The target is the ribonuclease P protein component from Xylella fastidiosa.

Target sequence: MNSCKRFPRSARICLPSEYYVAFEQGRRYSSVLLRLHHLPTSGPVRLGLVVSRRVDIRAVNRNRIKRALREVMRQIAYKLVPGDYVVVVRQTAKDVSNAELSVALLSLLRRIGALPLASIDNAMLPFFERNCSRK

Starting minibinder: LLRLFRRLKRILKKHDDFEIFIKVSLYFLKEYKKAGPTKKNRKVARRMKRVMRKKVKNFGFDDGDFDVDGFDDDSEDVSGYNFDGILDLA

Every structure here, and every gain, loss or tie in binding, is computed rather than measured.

## Candidate 1

Is threonine in place of the binder's Tyr81 favourable or unfavourable for binding?

Result: Neither; it is predicted to be neutral. This loop tyrosine rests against target Ser17 and Tyr20, while the smaller threonine keeps only the Tyr20 contact, which apparently suffices. The starting design remains the incumbent.

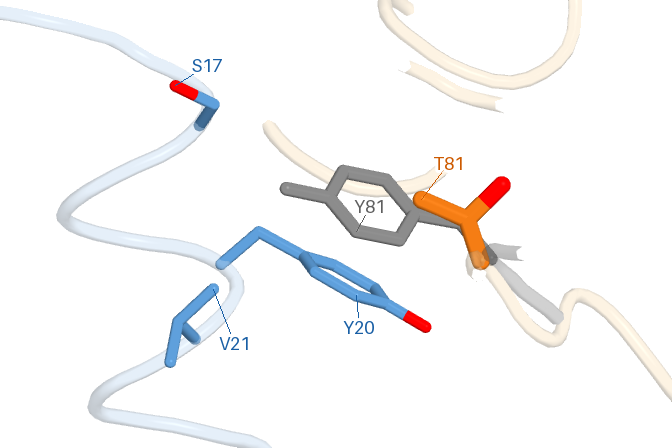
Threonine (orange) in place of Tyr81 (gray), with target Ser17, Tyr20 and Val21 in blue. In every panel, a dashed line is a polar contact in that particular model; the discussion ignores those that don't recur across predictions.

## Candidate 2

What impact does phenylalanine in place of the binder's Glu76 have on binding?

Result: Most likely negligible, by prediction. The loop trades a hydrogen bond to target Ser17 for nonpolar contact with Leu15 and Pro16, and the two may cancel. The incumbent stays.

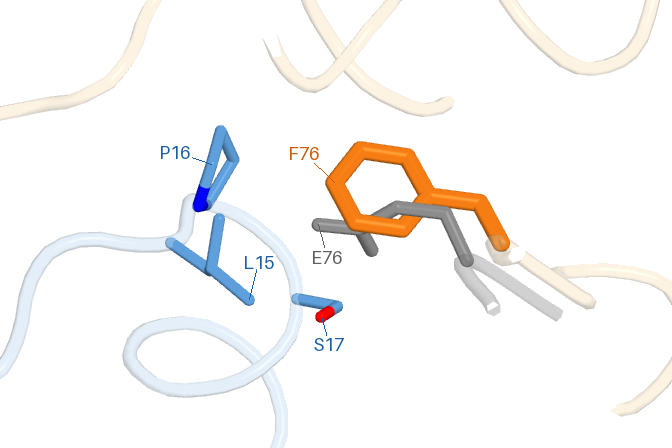
Phenylalanine in place of Glu76, near target Leu15, Pro16 and Ser17.

## Candidate 3

Can a binder with isoleucine in place of Glu19 and valine in place of Asn82 out-bind the incumbent?

Result: No, it is predicted to fall short. In helix 2, isoleucine still meets target Phe23 but cannot make glutamate's salt bridges to Arg28 and Arg35. Loop position 82 loses its backbone hydrogen bond to target Tyr20. Either loss could be responsible, and neither substitution is kept.

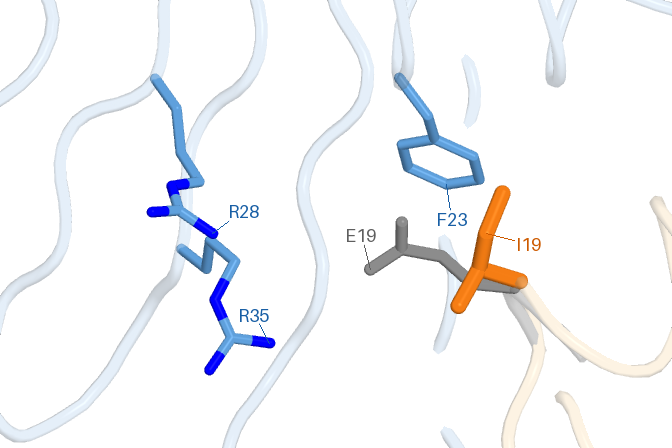
Isoleucine in place of Glu19, with target Phe23, Arg28 and Arg35.

## Candidate 4

What happens to binding when the binder has valine in place of Phe59, tryptophan in place of Asp65, methionine in place of Phe66 and asparagine in place of Glu76?

Result: Predicted binding is severely impaired, and the set is dropped. In helix 3, Phe59 lies against target Val50 and Ser52 and pairs backbones with Val51; valine only grazes this surface. In the loop, tryptophan adds packing but gives up salt bridges to target Arg9 and Arg12, methionine loses target Tyr19, and asparagine still bonds to target Ser17. Removing the phenylalanine rings is a plausible cause, though no substitution is isolated.

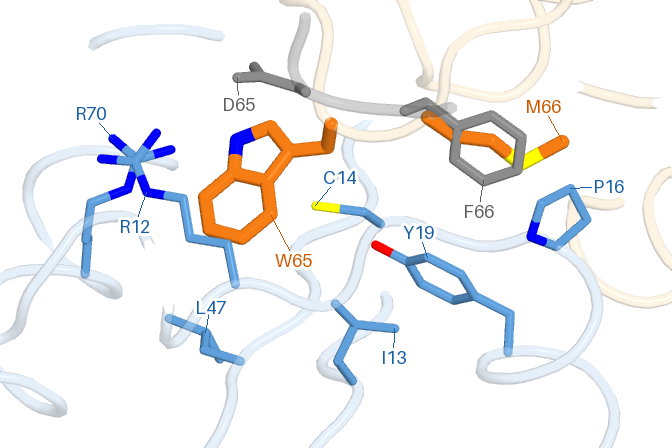
Tryptophan in place of Asp65 and methionine in place of Phe66, with target Arg12, Pro16, Tyr19 and Arg70.

## Candidate 5

How does a binder with leucine in place of Phe18 and asparagine in place of Phe59 compare with the incumbent?

Result: It is predicted to bind far more weakly. Leucine in helix 2 reaches target Tyr19 and Val50 but no longer Phe23. Asparagine gives up the packing on target Val50 and Ser52, and its backbone bonds to Arg53 instead of Val51. This largely nonpolar patch seems to need broad rings at one or both positions. The incumbent stands.

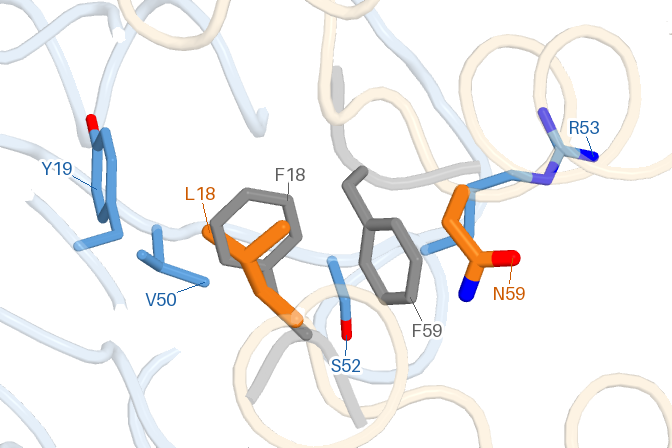
Asparagine in place of Phe59 and leucine in place of Phe18, with the old binder overlaid on the new pose near target Tyr19, Val50, Ser52 and Arg53.

## Candidate 6

Is it favourable for the binder to carry glutamate in place of Asp16, leucine in place of Glu19, threonine in place of Phe59 and tryptophan in place of Asp65?

Result: No, the prediction is strongly unfavourable. Loop position 16 loses its backbone hydrogen bond to target Arg54, and positions 19 and 65 lose their salt bridges to target arginines. Threonine merely skims the stretch around target Ser52. New salt bridges elsewhere apparently cannot compensate. The blame cannot be divided, and all four are discarded.

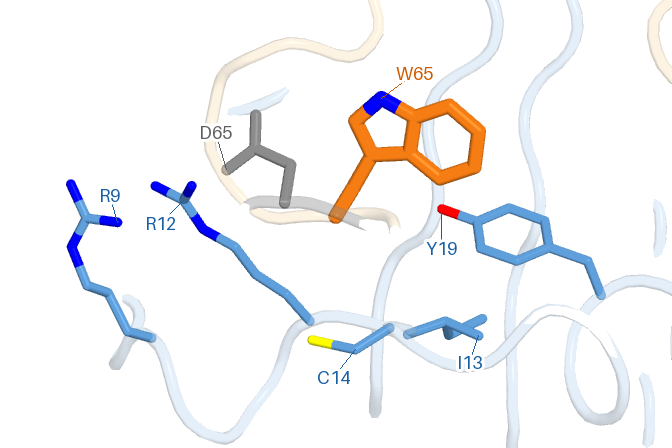
Tryptophan in place of Asp65, with target Arg9, Arg12, Cys14 and Tyr19.

## Candidate 7

What is the impact on the binder of serine in place of Phe18, valine in place of Asn58, glutamine in place of Asp62 and valine in place of Phe66?

Result: Most likely very negative for predicted binding. The binder cannot be placed reliably, so its new contacts are unknown. Both phenylalanines pressed on target Tyr19, and shrinking them may undermine the nonpolar core of the interface. The incumbent is retained.

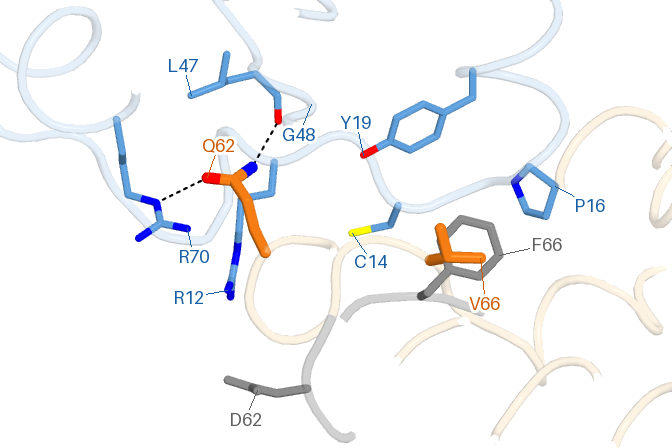
Glutamine in place of Asp62 and valine in place of Phe66, with the old binder overlaid on the new pose near target Arg12, Pro16, Tyr19 and Arg70.

## Candidate 8

Can a binder with only glutamine in place of Asp62 out-bind the incumbent?

Result: No, they tie in prediction, and the incumbent stays. The loop's salt bridge to target Lys66 fades to a glancing contact at no evident cost. This suggests that the previous decline involved the other substitutions.

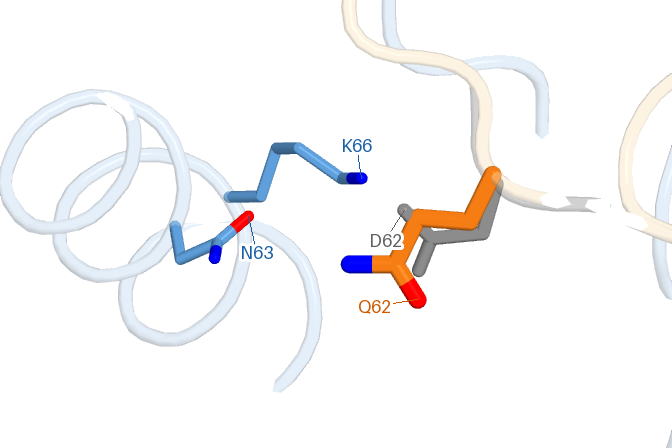
Glutamine in place of Asp62, with target Asn63 and Lys66.

## Candidate 9

What does tyrosine in place of the binder's Asn58 do to binding?

Result: It enhances predicted binding. This helix 3 position keeps its backbone hydrogen bond and packing with target Arg53 and now also covers Ser52. The broad ring probably offers that target loop more surface than asparagine does. Tyr58 joins the incumbent.

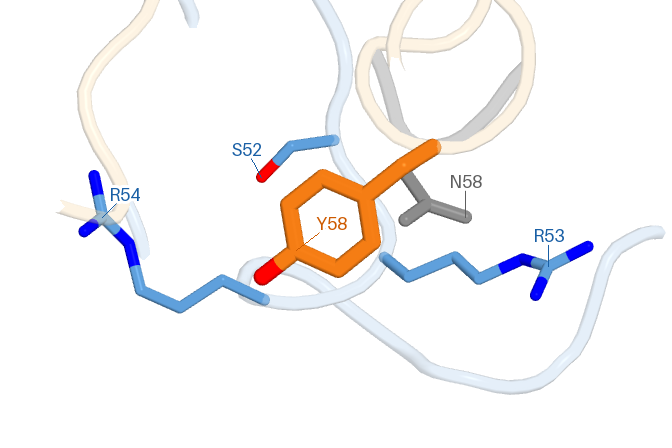
Tyrosine in place of Asn58, with target Ser52, Arg53 and Arg54.

## Candidate 10

How does a binder with phenylalanine in place of Tyr81 compare with the incumbent?

Result: It is predicted to bind more tightly, and Phe81 is carried forward. In the current design either ring touches target Ser17, Tyr20 and Val21, so the contacts do not explain the gain. Perhaps the site prefers a ring with no hydroxyl to pull from water, which neither tyrosine nor threonine offers.

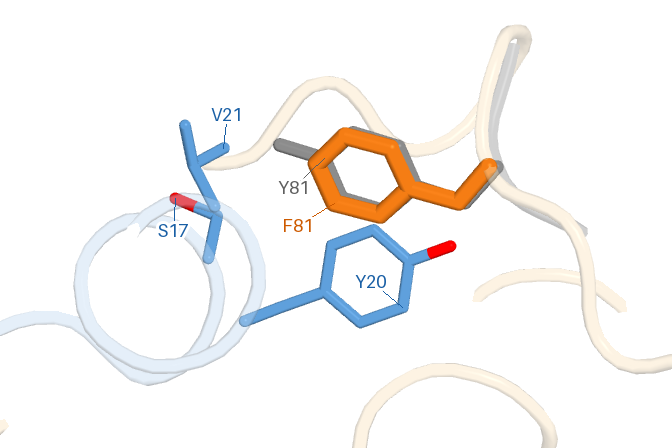
Phenylalanine in place of Tyr81, with target Ser17, Tyr20 and Val21.

## Candidate 11

Is phenylalanine in place of the binder's Val24 favourable or unfavourable?

Result: Neither; modelled binding looks about the same. Neither side chain at this helix 2 position makes lasting contact with the target, so the added bulk probably has nothing to grip. Valine stays.

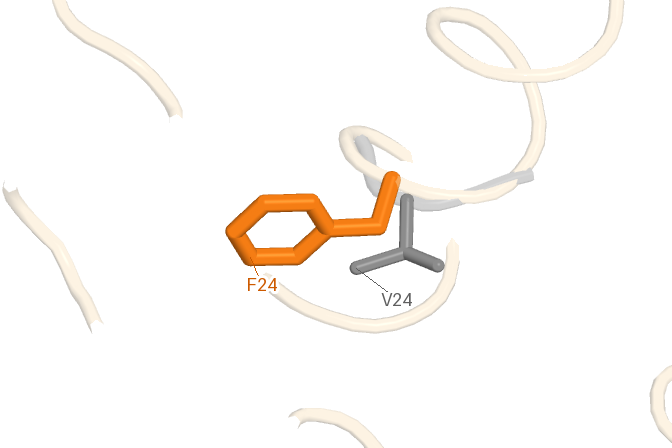
Phenylalanine in place of Val24, with no target residue near enough to show.

## Candidate 12

How would you describe the impact of leucine in place of the binder's Asp67?

Result: Probably negligible for computed binding. Leucine adds packing against target Cys14, while the backbone hydrogen bond to it and the contact with Leu15 persist. This loop position may work mainly through its backbone. The substitution is not adopted.

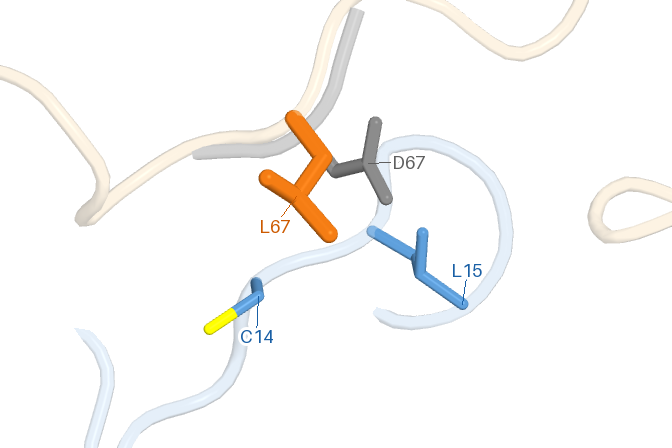
Leucine in place of Asp67, with target Cys14 and Leu15.

## Candidate 13

Can a binder with methionine in place of Phe61 and isoleucine in place of Asn82 out-bind the incumbent?

Result: No, a tie is predicted. Methionine keeps target Tyr19 but loses Val50, and isoleucine preserves the backbone hydrogen bond to target Tyr20. Both loop positions seem to allow some variation, and the incumbent is unchanged.

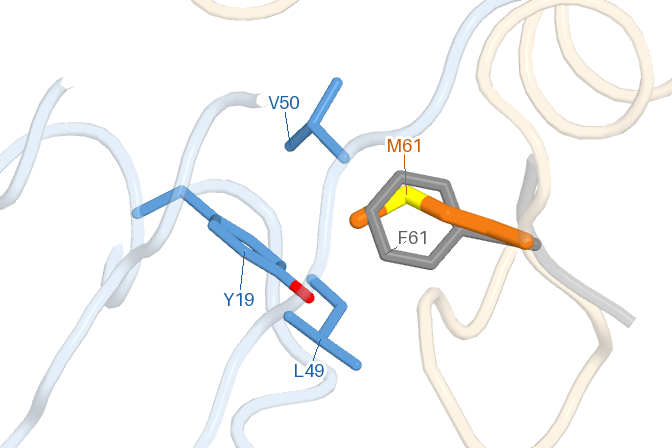
Methionine in place of Phe61, with target Tyr19, Leu49 and Val50.

## Candidate 14

What happens when the binder has valine in place of Ile22, isoleucine in place of Val44, glutamate in place of Asp65 and asparagine in place of Asp67?

Result: Predicted binding improves slightly, and all four enter the incumbent. Positions 22 and 67 keep their contacts, and position 44 in helix 3 has no stable ones. The longer glutamate retains the salt bridge to target Arg12 and also reaches Arg70. That may explain the gain, although it is not tested alone.

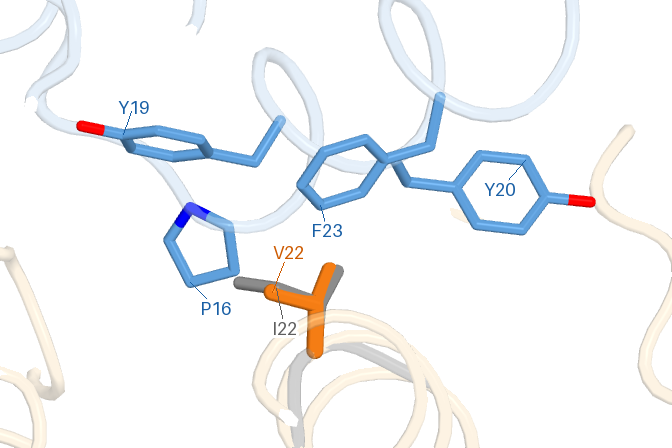
Valine in place of Ile22, with target Pro16, Tyr19, Tyr20 and Phe23.

## Candidate 15

How does a binder with arginine in place of Lys54 and leucine in place of Phe61 compare with the incumbent?

Result: It is predicted to bind slightly more tightly, and both are kept. Binder position 54, in helix 3, makes no consistent target contact either way. Leucine only brushes target Tyr19 and Leu49, whereas phenylalanine sat against Tyr19 and Val50. Binder Glu65 gains packing on target Arg12 and a backbone hydrogen bond to Tyr19, but other contacts disappear, leaving no clear explanation.

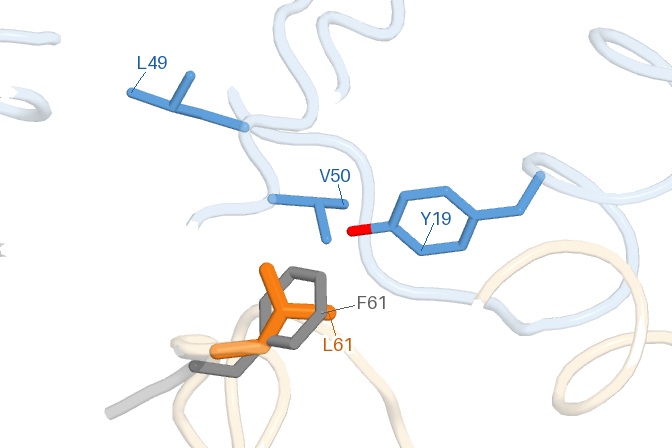
Leucine in place of Phe61, with target Tyr19, Leu49 and Val50.

## What this target wants

Candidate 15 is the overall best, with a confidently modelled interface and far better predicted binding than the start. It carries Val22, Ile44, Arg54, Tyr58, Leu61, Glu65, Asn67 and Phe81.

Final sequence: LLRLFRRLKRILKKHDDFEIFVKVSLYFLKEYKKAGPTKKNRKIARRMKRVMRRKVKYFGLDDGEFNVDGFDDDSEDVSGFNFDGILDLA

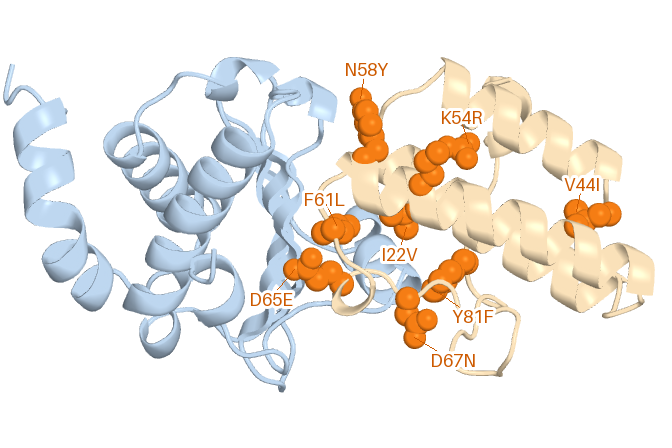
The final complex, with the target pale blue, the binder pale orange and side chains changed from the start as orange spheres.

The predictions favour aromatic cover for the target's nonpolar surface. Binder Phe18, Phe59 and Phe66 together cover target Pro16, Tyr19, Phe23 and Val50, while the binder's aliphatic Val22 and Leu26 meet target Tyr20. The clearest individual gains come from tyrosine at binder position 58 and phenylalanine at 81.

Around this core, the favoured design matches charges: binder Asp16 with target Arg54, binder Lys23 with target Glu24, and binder Glu65 with target Arg12 and Arg70. Binder positions 58, 59 and 67 also pair backbones with target Arg53, Val51 and Cys14, respectively.

The predictions argue against shrinking binder Phe18, Phe59 or Phe66, or replacing the acids at 19 and 65 with hydrophobic residues. That evidence comes only from combined substitutions, however, and Glu19's salt bridges are absent from the final model. Extra hydrophobic bulk at binder positions 24, 67 and 76 brings no predicted benefit.